The starting design was a nanobody directed at a YbjN domain-containing protein from Actinomycetes. It lay against a largely β-stranded surface, held by CDR2, the adjacent framework and CDR3. No binding was measured, and every structure and effect described here is a prediction.

Target sequence: MATWADLKSYARSNYKISDEQQDLIKLVFETGNLRSQAVLLCHVTLADADEDWVQIESPFGELNSVNLVQALREVGNTLCGGVSVVGDMVTFRHAVPLLNLNINEFERPLALVTSTADRLEHLLTGADRY

Starting nanobody: QVQLQESGGGLVQTGGSLRLSCKASGRSISDYGMAWSRQAPGKQREFVASISSDGLIRYYSGSVKGRFTVSRDNAKETVYLQMNDLKPEDSAVYYCAAVRGGGGSPVLEYYDYWGRGTQVTVSS

Co-folded model of the target and the binder:
């Protein structure tokens, strides 16, 4: 797949979608023990380079209910991705370029973001709300 | 509190251009991701463009990519939307929004502060 349209088409065929907008897809994954995790796929353009990317993002807590220092330590156990704060939302996110993207170069980071965000939510909040 | 005021809307013919401005007051927007959205009568609010607090990452709706450019001048507390090659379907009220932190986002739910909007009307 090489475009956002290709990725949207792939996602419609392979994942459970809870919301879809032109440049945003919200996925839902079952992560075990009847838990689920929401993952956002965001179409991102690097303006100066005119490069299209997909940002894979999963919120795992609210700013005032998450131990940020502990979250940062736990993320040190992941191969890629990082913690970000947007407003009052704490998220785990990773981005990959769309140009010449092979399926495994999308699916492997997607699985990592999904599992890491679920683990962080479970460990740090004790609830499956994201 | 951040207060946002949009300006620069108006009536323009198909193929024309407009530049919208969003002036912020109350607090500096240098730590804020900023977005533009739009809403036409009877339709849901739609993401248009966003820009990270440092201006390095910009997100565009596919419907406007290549025609619209978002930019910011933090010293002037202002965010801009340059709209070129306008089409009738671009007619809407355009809203500016802000959220603290992050790299800018197409997820409009994240944005805490919203302007009052400016009308853009593109005639055939």
């Amino acid at each position: 797949m090489a475009t956002w349209a290709d990725l949207k088409s792939y996602a419609r065929s392979n994942y459970k979608i809870s919301d879809e907008q032109q440049d945003l897809i919200k996925l839902v994954f079952e992560t075990g023990n009847l838990r689920s995790q929401a993952v956002l796929l965001c179409h991102v353009t690097l303006a100066d380079a005119d490069e299209d990317w997909v940002q894979i993002e999963s919120p795992f807590g609210e700013l005032n209910s998450v131990n940020l220092v502990q979250a940062l330590r736990e993320v040190g156990n992941t191969l890629c991705g990082g913690v970000s704060v947007v407003g009052d939302m704490v998220t785990f996110r990773h981005a990959v370029p769309l140009l010449n993207l092979n399926i495994n170069e999308f699916e492997r980071p997607l699985a990592l973001v999904t599992s890491t965000a679920d683990r962080l939510e479970h460990l740090l909040t004790g609830a499956d709300r994201y | 509190q951040v207060q946002l005021q949009e300006s620069g809307g108006g009536l323009v013919q198909t193929g024309g251009s407009l530049r919208l401005s969003c002036k912020a007051s109350g607090r500096s927007i240098s730590d804020y991701g900023m977005a533009w959205s739009r809403q036409a009568p009877g339709k849901q609010r739609e993401f248009v463009a966003s820009i990270s607090s440092d201006g390095l990452i910009r997100y565009y709706s596919g419907s406007v990519k290549g025609r619209f450019t978002v930019s910011r001048d933090n010293a002037k507390e202002t965010v801009y939307l340059q709209m070129n090659d306008l089409k009738p379907e671009d007619s809407a009220v355009y809203y500016c929004a802000a959220v603290r932190g992050g790299g800018g986002s197409p997820v409009l739910e994240y944005y805490d502060y919203w302007g009052r909007g400016t009308q853009v009307t593109v005639s055939s």

Residues are numbered sequentially along each chain, without an antibody numbering scheme. In CDR2, I57, R58 and Y59 rested on target L46, A47 and V44, respectively. Framework S61 and G62 hydrogen-bonded to target Q22 and D23, and K65 formed a salt bridge with target D52. In CDR3, R100 and G102 made backbone hydrogen bonds with target G87 and V85, while V99, P106 and V107 leaned on target V86, C42 and L24. Binder Y110 lay against target V86 and E57 and hydrogen-bonded to the latter. This design served as the first lead, and each mutant was made from and compared with the current lead.

The first mutant combined G101L and G103K in CDR3, and predicted binding was reduced. The leucine only grazed target V85, V86 and G87, and the lysine came near target R93, another positive residue. Binder G102 lost its backbone bond to target V85, which a new salt bridge from binder R58 to target D48 apparently did not offset.

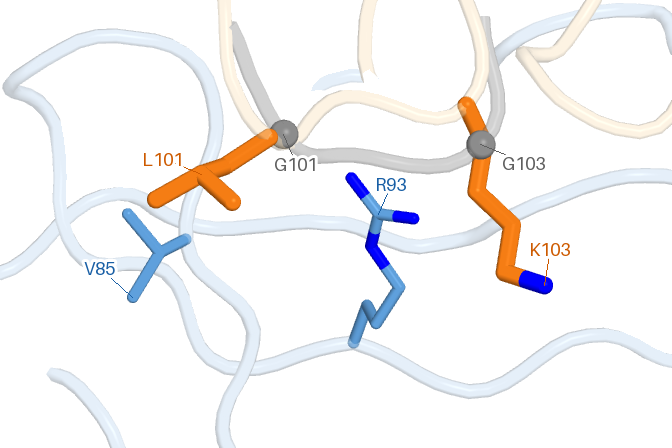
G101L and G103K near target V85 and R93, with old side chains in gray, new ones in orange and target residues in blue, as in all close-ups. Only one of the repeated predictions is pictured each time, with dashes for its possible hydrogen bonds; the description keeps to bonds found in a majority of the models.

With Y59D, R100Y and Y110F, computed binding went down sharply. The mutant could not be placed reliably on the target, so its contacts were unknown. It put a charge where binder Y59 had covered target V44 and removed the hydroxyl of binder Y110, but no single change could be blamed.

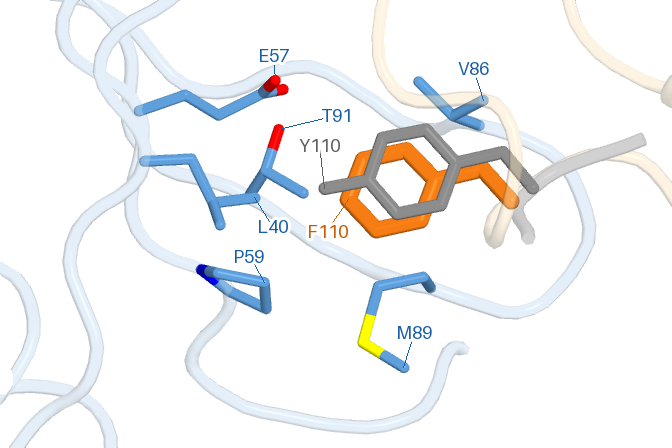
Y110F with target L40, E57, V86 and M89.

Y59F, R100V and V107I left predicted binding essentially unchanged. Binder F59 covered target V44 as tyrosine had, and V100 kept the backbone bond to target G87. Binder I107 traded contact with target L24 for L40, C42 and E57. Despite added contacts from binder Y60 and K65, there was no net gain, and the starting design remained the lead.

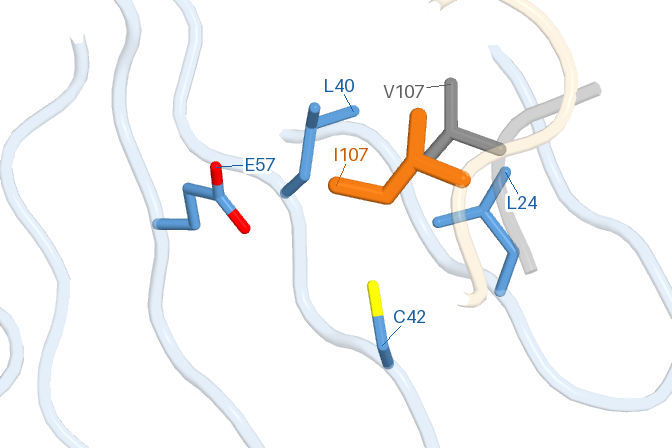
V107I among target L24, L40, C42 and E57.

Y59S together with V107I improved predicted binding. The small serine still touched target V44 and also hydrogen-bonded to the backbone of target H43, while binder I107 spanned target L24, L40 and C42. Binder L56 gained a backbone bond to target A47 and I57 settled against target V44, although G102 lost its bond to target V85. Removing the aromatic ring may have let CDR2 fit the target strand better. This mutant became the current lead.

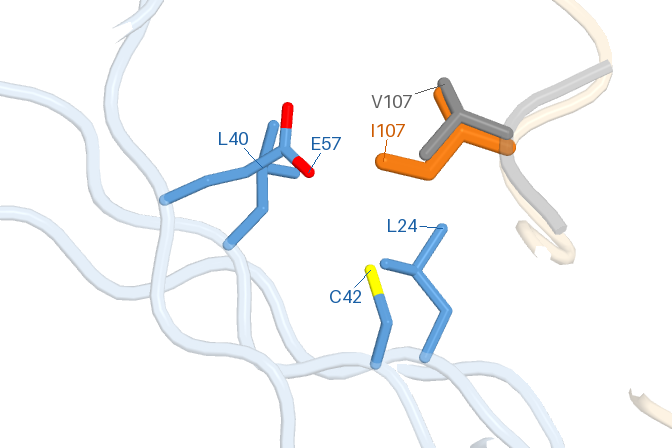
V107I beside target L24, L40, C42 and E57.

The mutant carrying G101D and G102S was predicted to bind more weakly. Like the glycines, the new side chains merely brushed the target around V85 and V86. The contacts explained little, though the loop may need backbone angles that glycine adopts most easily.

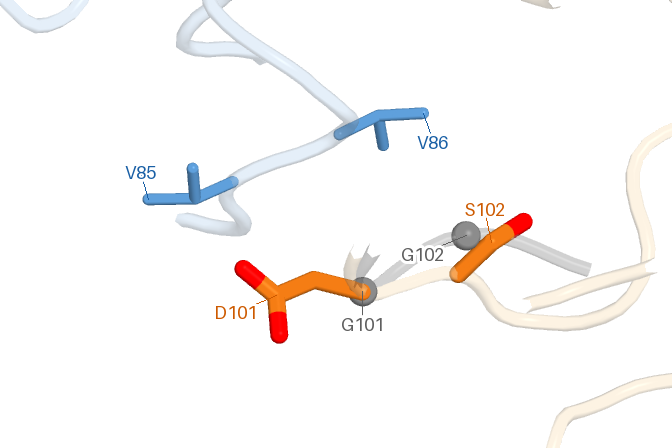
G101D and G102S near target V85 and V86.

V99F and G102F greatly reduced predicted binding. No dependable arrangement of the complex emerged. Binder V99 had rested directly on target V86, with G102 close by, so the two rings may simply have lacked room.

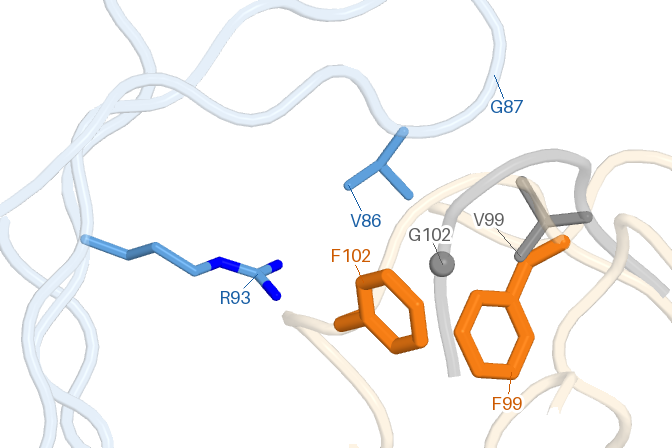
V99F and G102F laid onto the earlier design's pose, with target V86, G87 and R93.

Computed binding went down with I57L and R100P. Binder I57 had lain against target V44, whereas leucine only skimmed target T45 and L46. Binder P100 kept the backbone bond to target G87, so the lost hydrophobic contact was the more visible cost, although proline could also have constrained CDR3.

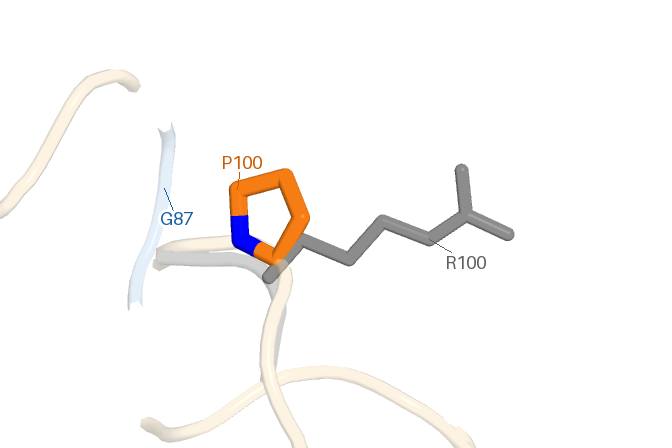
R100P next to target G87.

For R100Q with G101D, predicted binding was reduced. The glutamine preserved the backbone bond to target G87, and the aspartate found no charged partner beside target V85 and V86. Farther away, binder I57 lost contact with target V44 and G62 lost its bond to target Q22, suggesting that effects in CDR3 could spread across the interface.

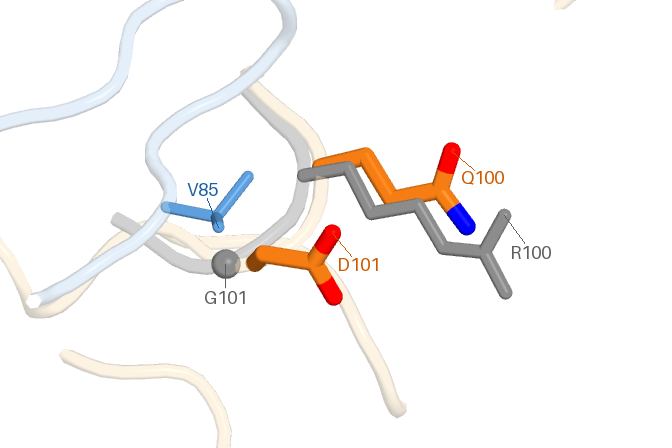
R100Q and G101D near target V85.

A mutant with R100Q, I107P and L108F was predicted to bind much more weakly. Binder I107 had covered target L24, L40 and C42, but proline scarcely reached L24, and neighboring binder P106 came away from target C42. Binder Q100 held its backbone bond, and position 108 stayed off the target with either side chain. Uncovering the hydrophobic patch was the likeliest cause.

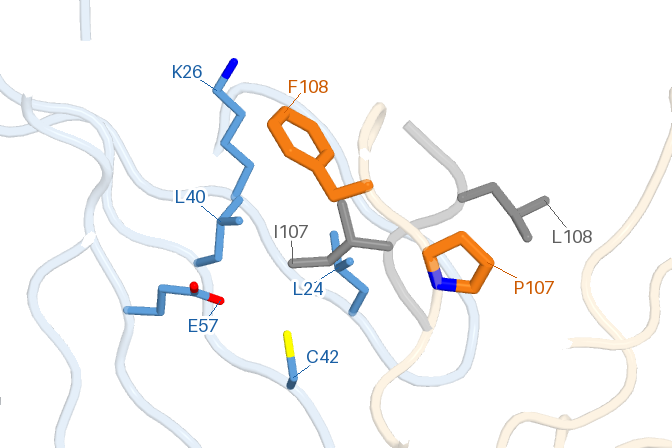
I107P and L108F with target L24, K26, L40, C42 and E57.

R58I, G104K and Y110E lowered computed binding by a wide margin. Binder I58 retained the arginine's backbone bond to target T45 and its contact with A47. The other changes probably introduced repulsion: binder K104 approached target R93, and binder E110 sat beside target E57, the tyrosine's former hydrogen-bond partner. Binder I57 and G62 also lost their contacts with target V44 and Q22.

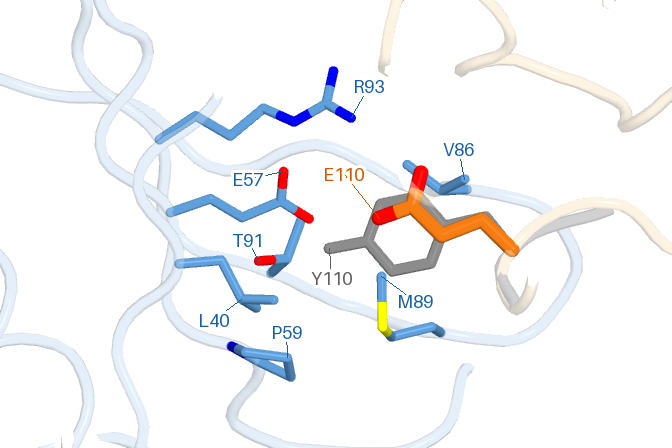
Y110E with target L40, E57, V86, M89 and R93.

With S59G and I107V, predicted binding was improved. The contacts did not readily explain this: glycine gave up the serine's contacts with target H43 and V44, valine covered less of the hydrophobic patch, and binder G62 and S63 lost bonds to target Q22. Binder Y110 did gain contact with target L40. This mutant became the current lead. Since it differed from the start only by Y59G, it isolated glycine as preferable to tyrosine there, perhaps because of reduced crowding.

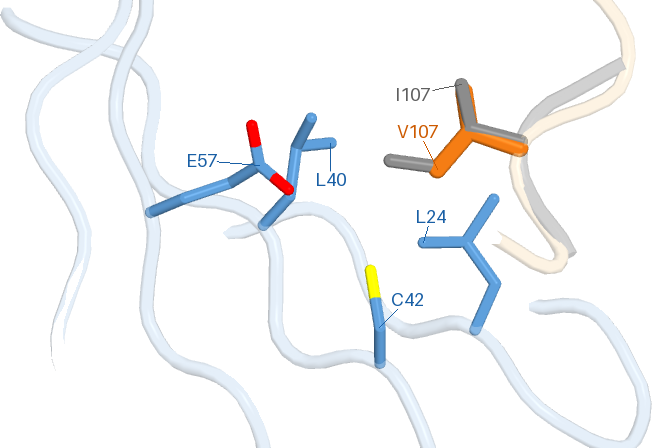
I107V among target L24, L40, C42 and E57.

I57M, R100Q and Y110D gave a mutant predicted to bind more weakly. Binder M57 still met target V44, and Q100 still bonded to target G87. Binder D110, however, kept only target V86 of the tyrosine's partners, losing L40 and M89 and placing a negative charge beside target E57. That change seemed the most probable cause.

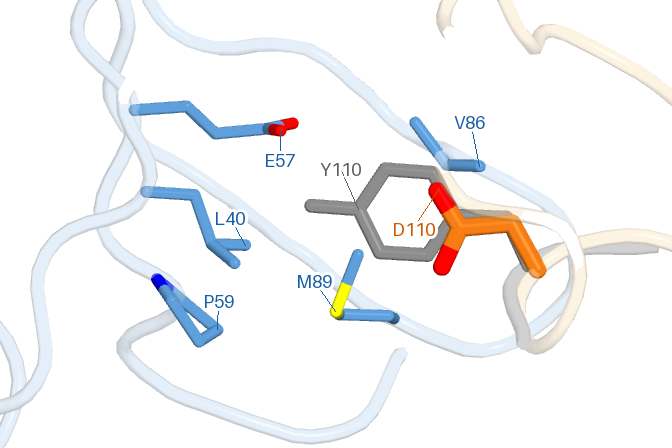
Y110D with target L40, E57, V86 and M89.

Predicted binding fell steeply with R100G and G103T. The backbone bond to target G87 survived, and the threonine even added a hydrogen bond to target R93, while binder Y110 lost contact with target L40. These small differences did not account for so large a drop, which might reflect altered loop flexibility.

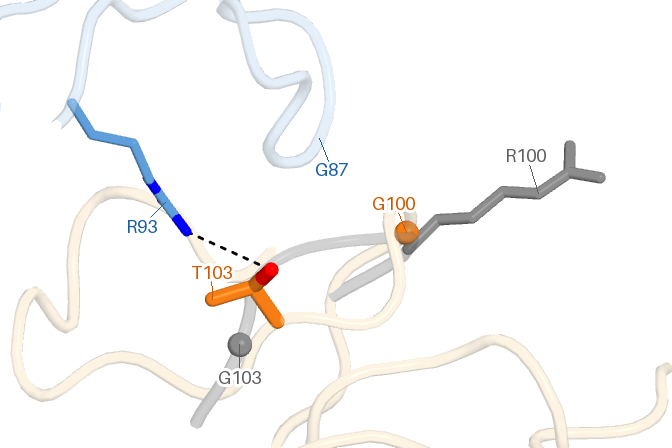
R100G and G103T with target G87 and R93.

I57N paired with Y110F reduced predicted binding. The polar asparagine left target V44 and only glanced off target T45, L46 and A47. The phenylalanine kept the ring contacts with target L40, E57, V86 and M89 but could not hydrogen-bond to E57. Either loss could have outweighed the contacts gained by binder R58 and V107.

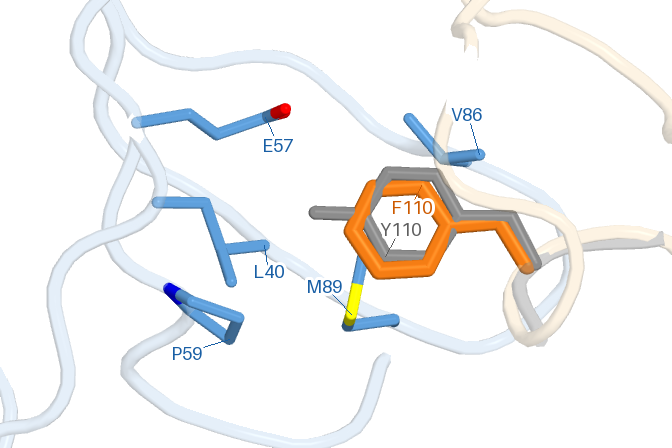
Y110F against target L40, E57, V86 and M89.

With L56I, I57P and G102I, computed binding went far down. The nanobody shifted, and none of the new residues held a consistent contact. The backbone bonds from binder positions 56 and 58 to target A47 and T45 disappeared, and binder R58 ended up near positively charged target R93. Proline, which lacks an amide hydrogen and restricts the backbone, may have disrupted the pairing of CDR2 with the target strand.

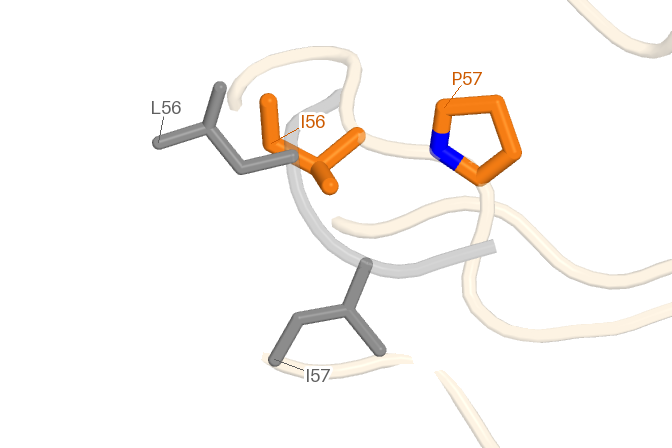
L56I and I57P, with the old binder laid onto the new pose and no target residue near enough to draw.

The mutant with R58Q, R100H and S105A was predicted to bind more tightly. Binder Q58 and H100 kept the arginines' backbone bonds to target T45 and G87, and Q58 still rested on target A47. Alanine lightly touched target C42, V44 and Q55, where serine had reached only C42, and binder G62 and S63 regained their bonds to target Q22. The gain could not be assigned to one change, and all three were carried forward in the current lead.

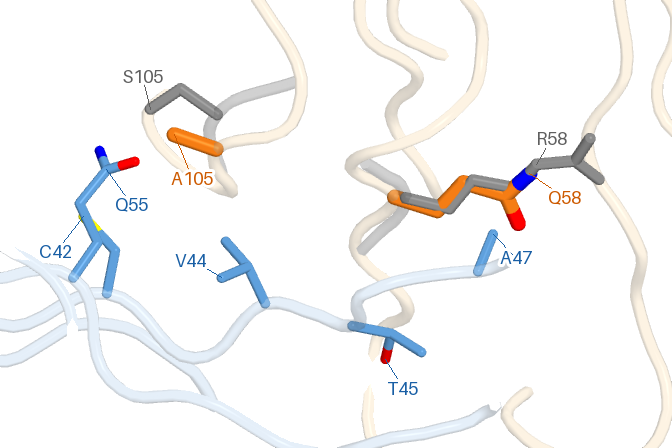
R58Q and S105A with target C42, V44, T45, A47 and Q55.

G101S, G102A and V107M markedly reduced predicted binding. Binder S101 gained a hydrogen bond to the backbone of target V85 and contact with V86, A102 lost the glycine's faint contacts, and M107 covered target L24 and L40 as valine had. The contacts offered little explanation, but replacing the loop glycines may again have carried a conformational cost.

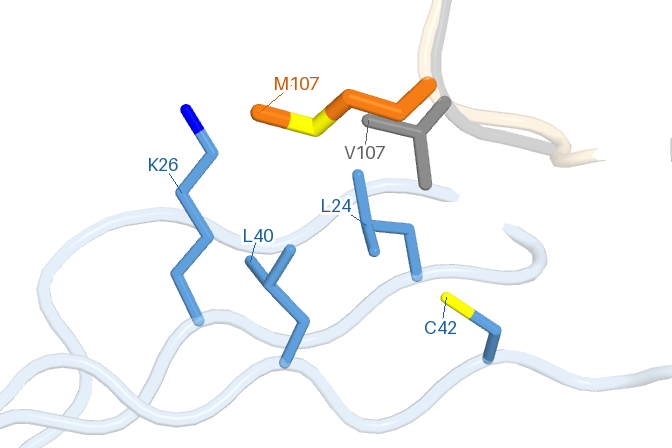
V107M with target L24, K26, L40 and C42.

The best design overall was therefore the lead carrying R58Q, Y59G, R100H and S105A relative to the start. It was predicted to bind much more tightly than the starting nanobody, and its interface was modelled with confidence.

Final nanobody: QVQLQESGGGLVQTGGSLRLSCKASGRSISDYGMAWSRQAPGKQREFVASISSDGLIQGYSGSVKGRFTVSRDNAKETVYLQMNDLKPEDSAVYYCAAVHGGGGAPVLEYYDYWGRGTQVTVSS

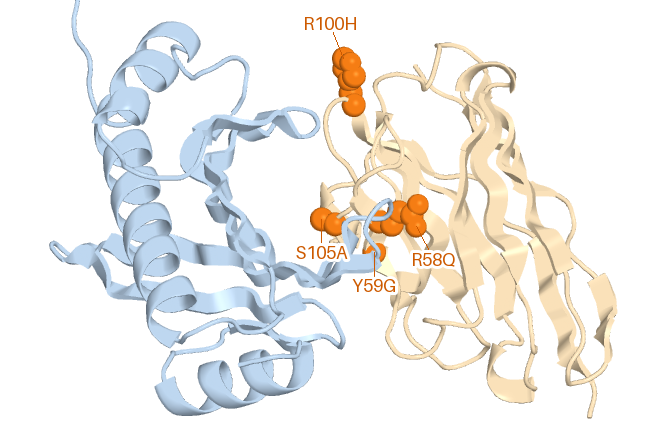
The final complex, with the target in pale blue, the binder in pale orange and side chains that differ from the start as orange spheres.

For this target, the predictions favored a binder anchored through its backbone, from positions 56 and 58 to target A47 and T45 and from position 100 to target G87. The bonds at 58 and 100 survived varied side chains, with glutamine and histidine present in the best design. Hydrophobic contact came from binder I57 on target V44, V99 on target V86, P106 on target C42, and valine or isoleucine at 107 on target L24 and L40. Tyrosine suited binder position 110, where it both covered target L40, V86 and M89 and hydrogen-bonded to target E57. Small residues were favored at binder position 59, especially glycine. Around the rim, binder residues 61 to 63 bonded to target Q22 and D23, while binder K65 and E109 formed salt bridges with target D52 and K26.

The predictions argued against acidic residues beside target E57, lysines near target R93, proline at binder positions 57 and 107, and replacement of the binder glycines at 101 to 104. Because these changes were always made in combination with others, each caution remained an inference.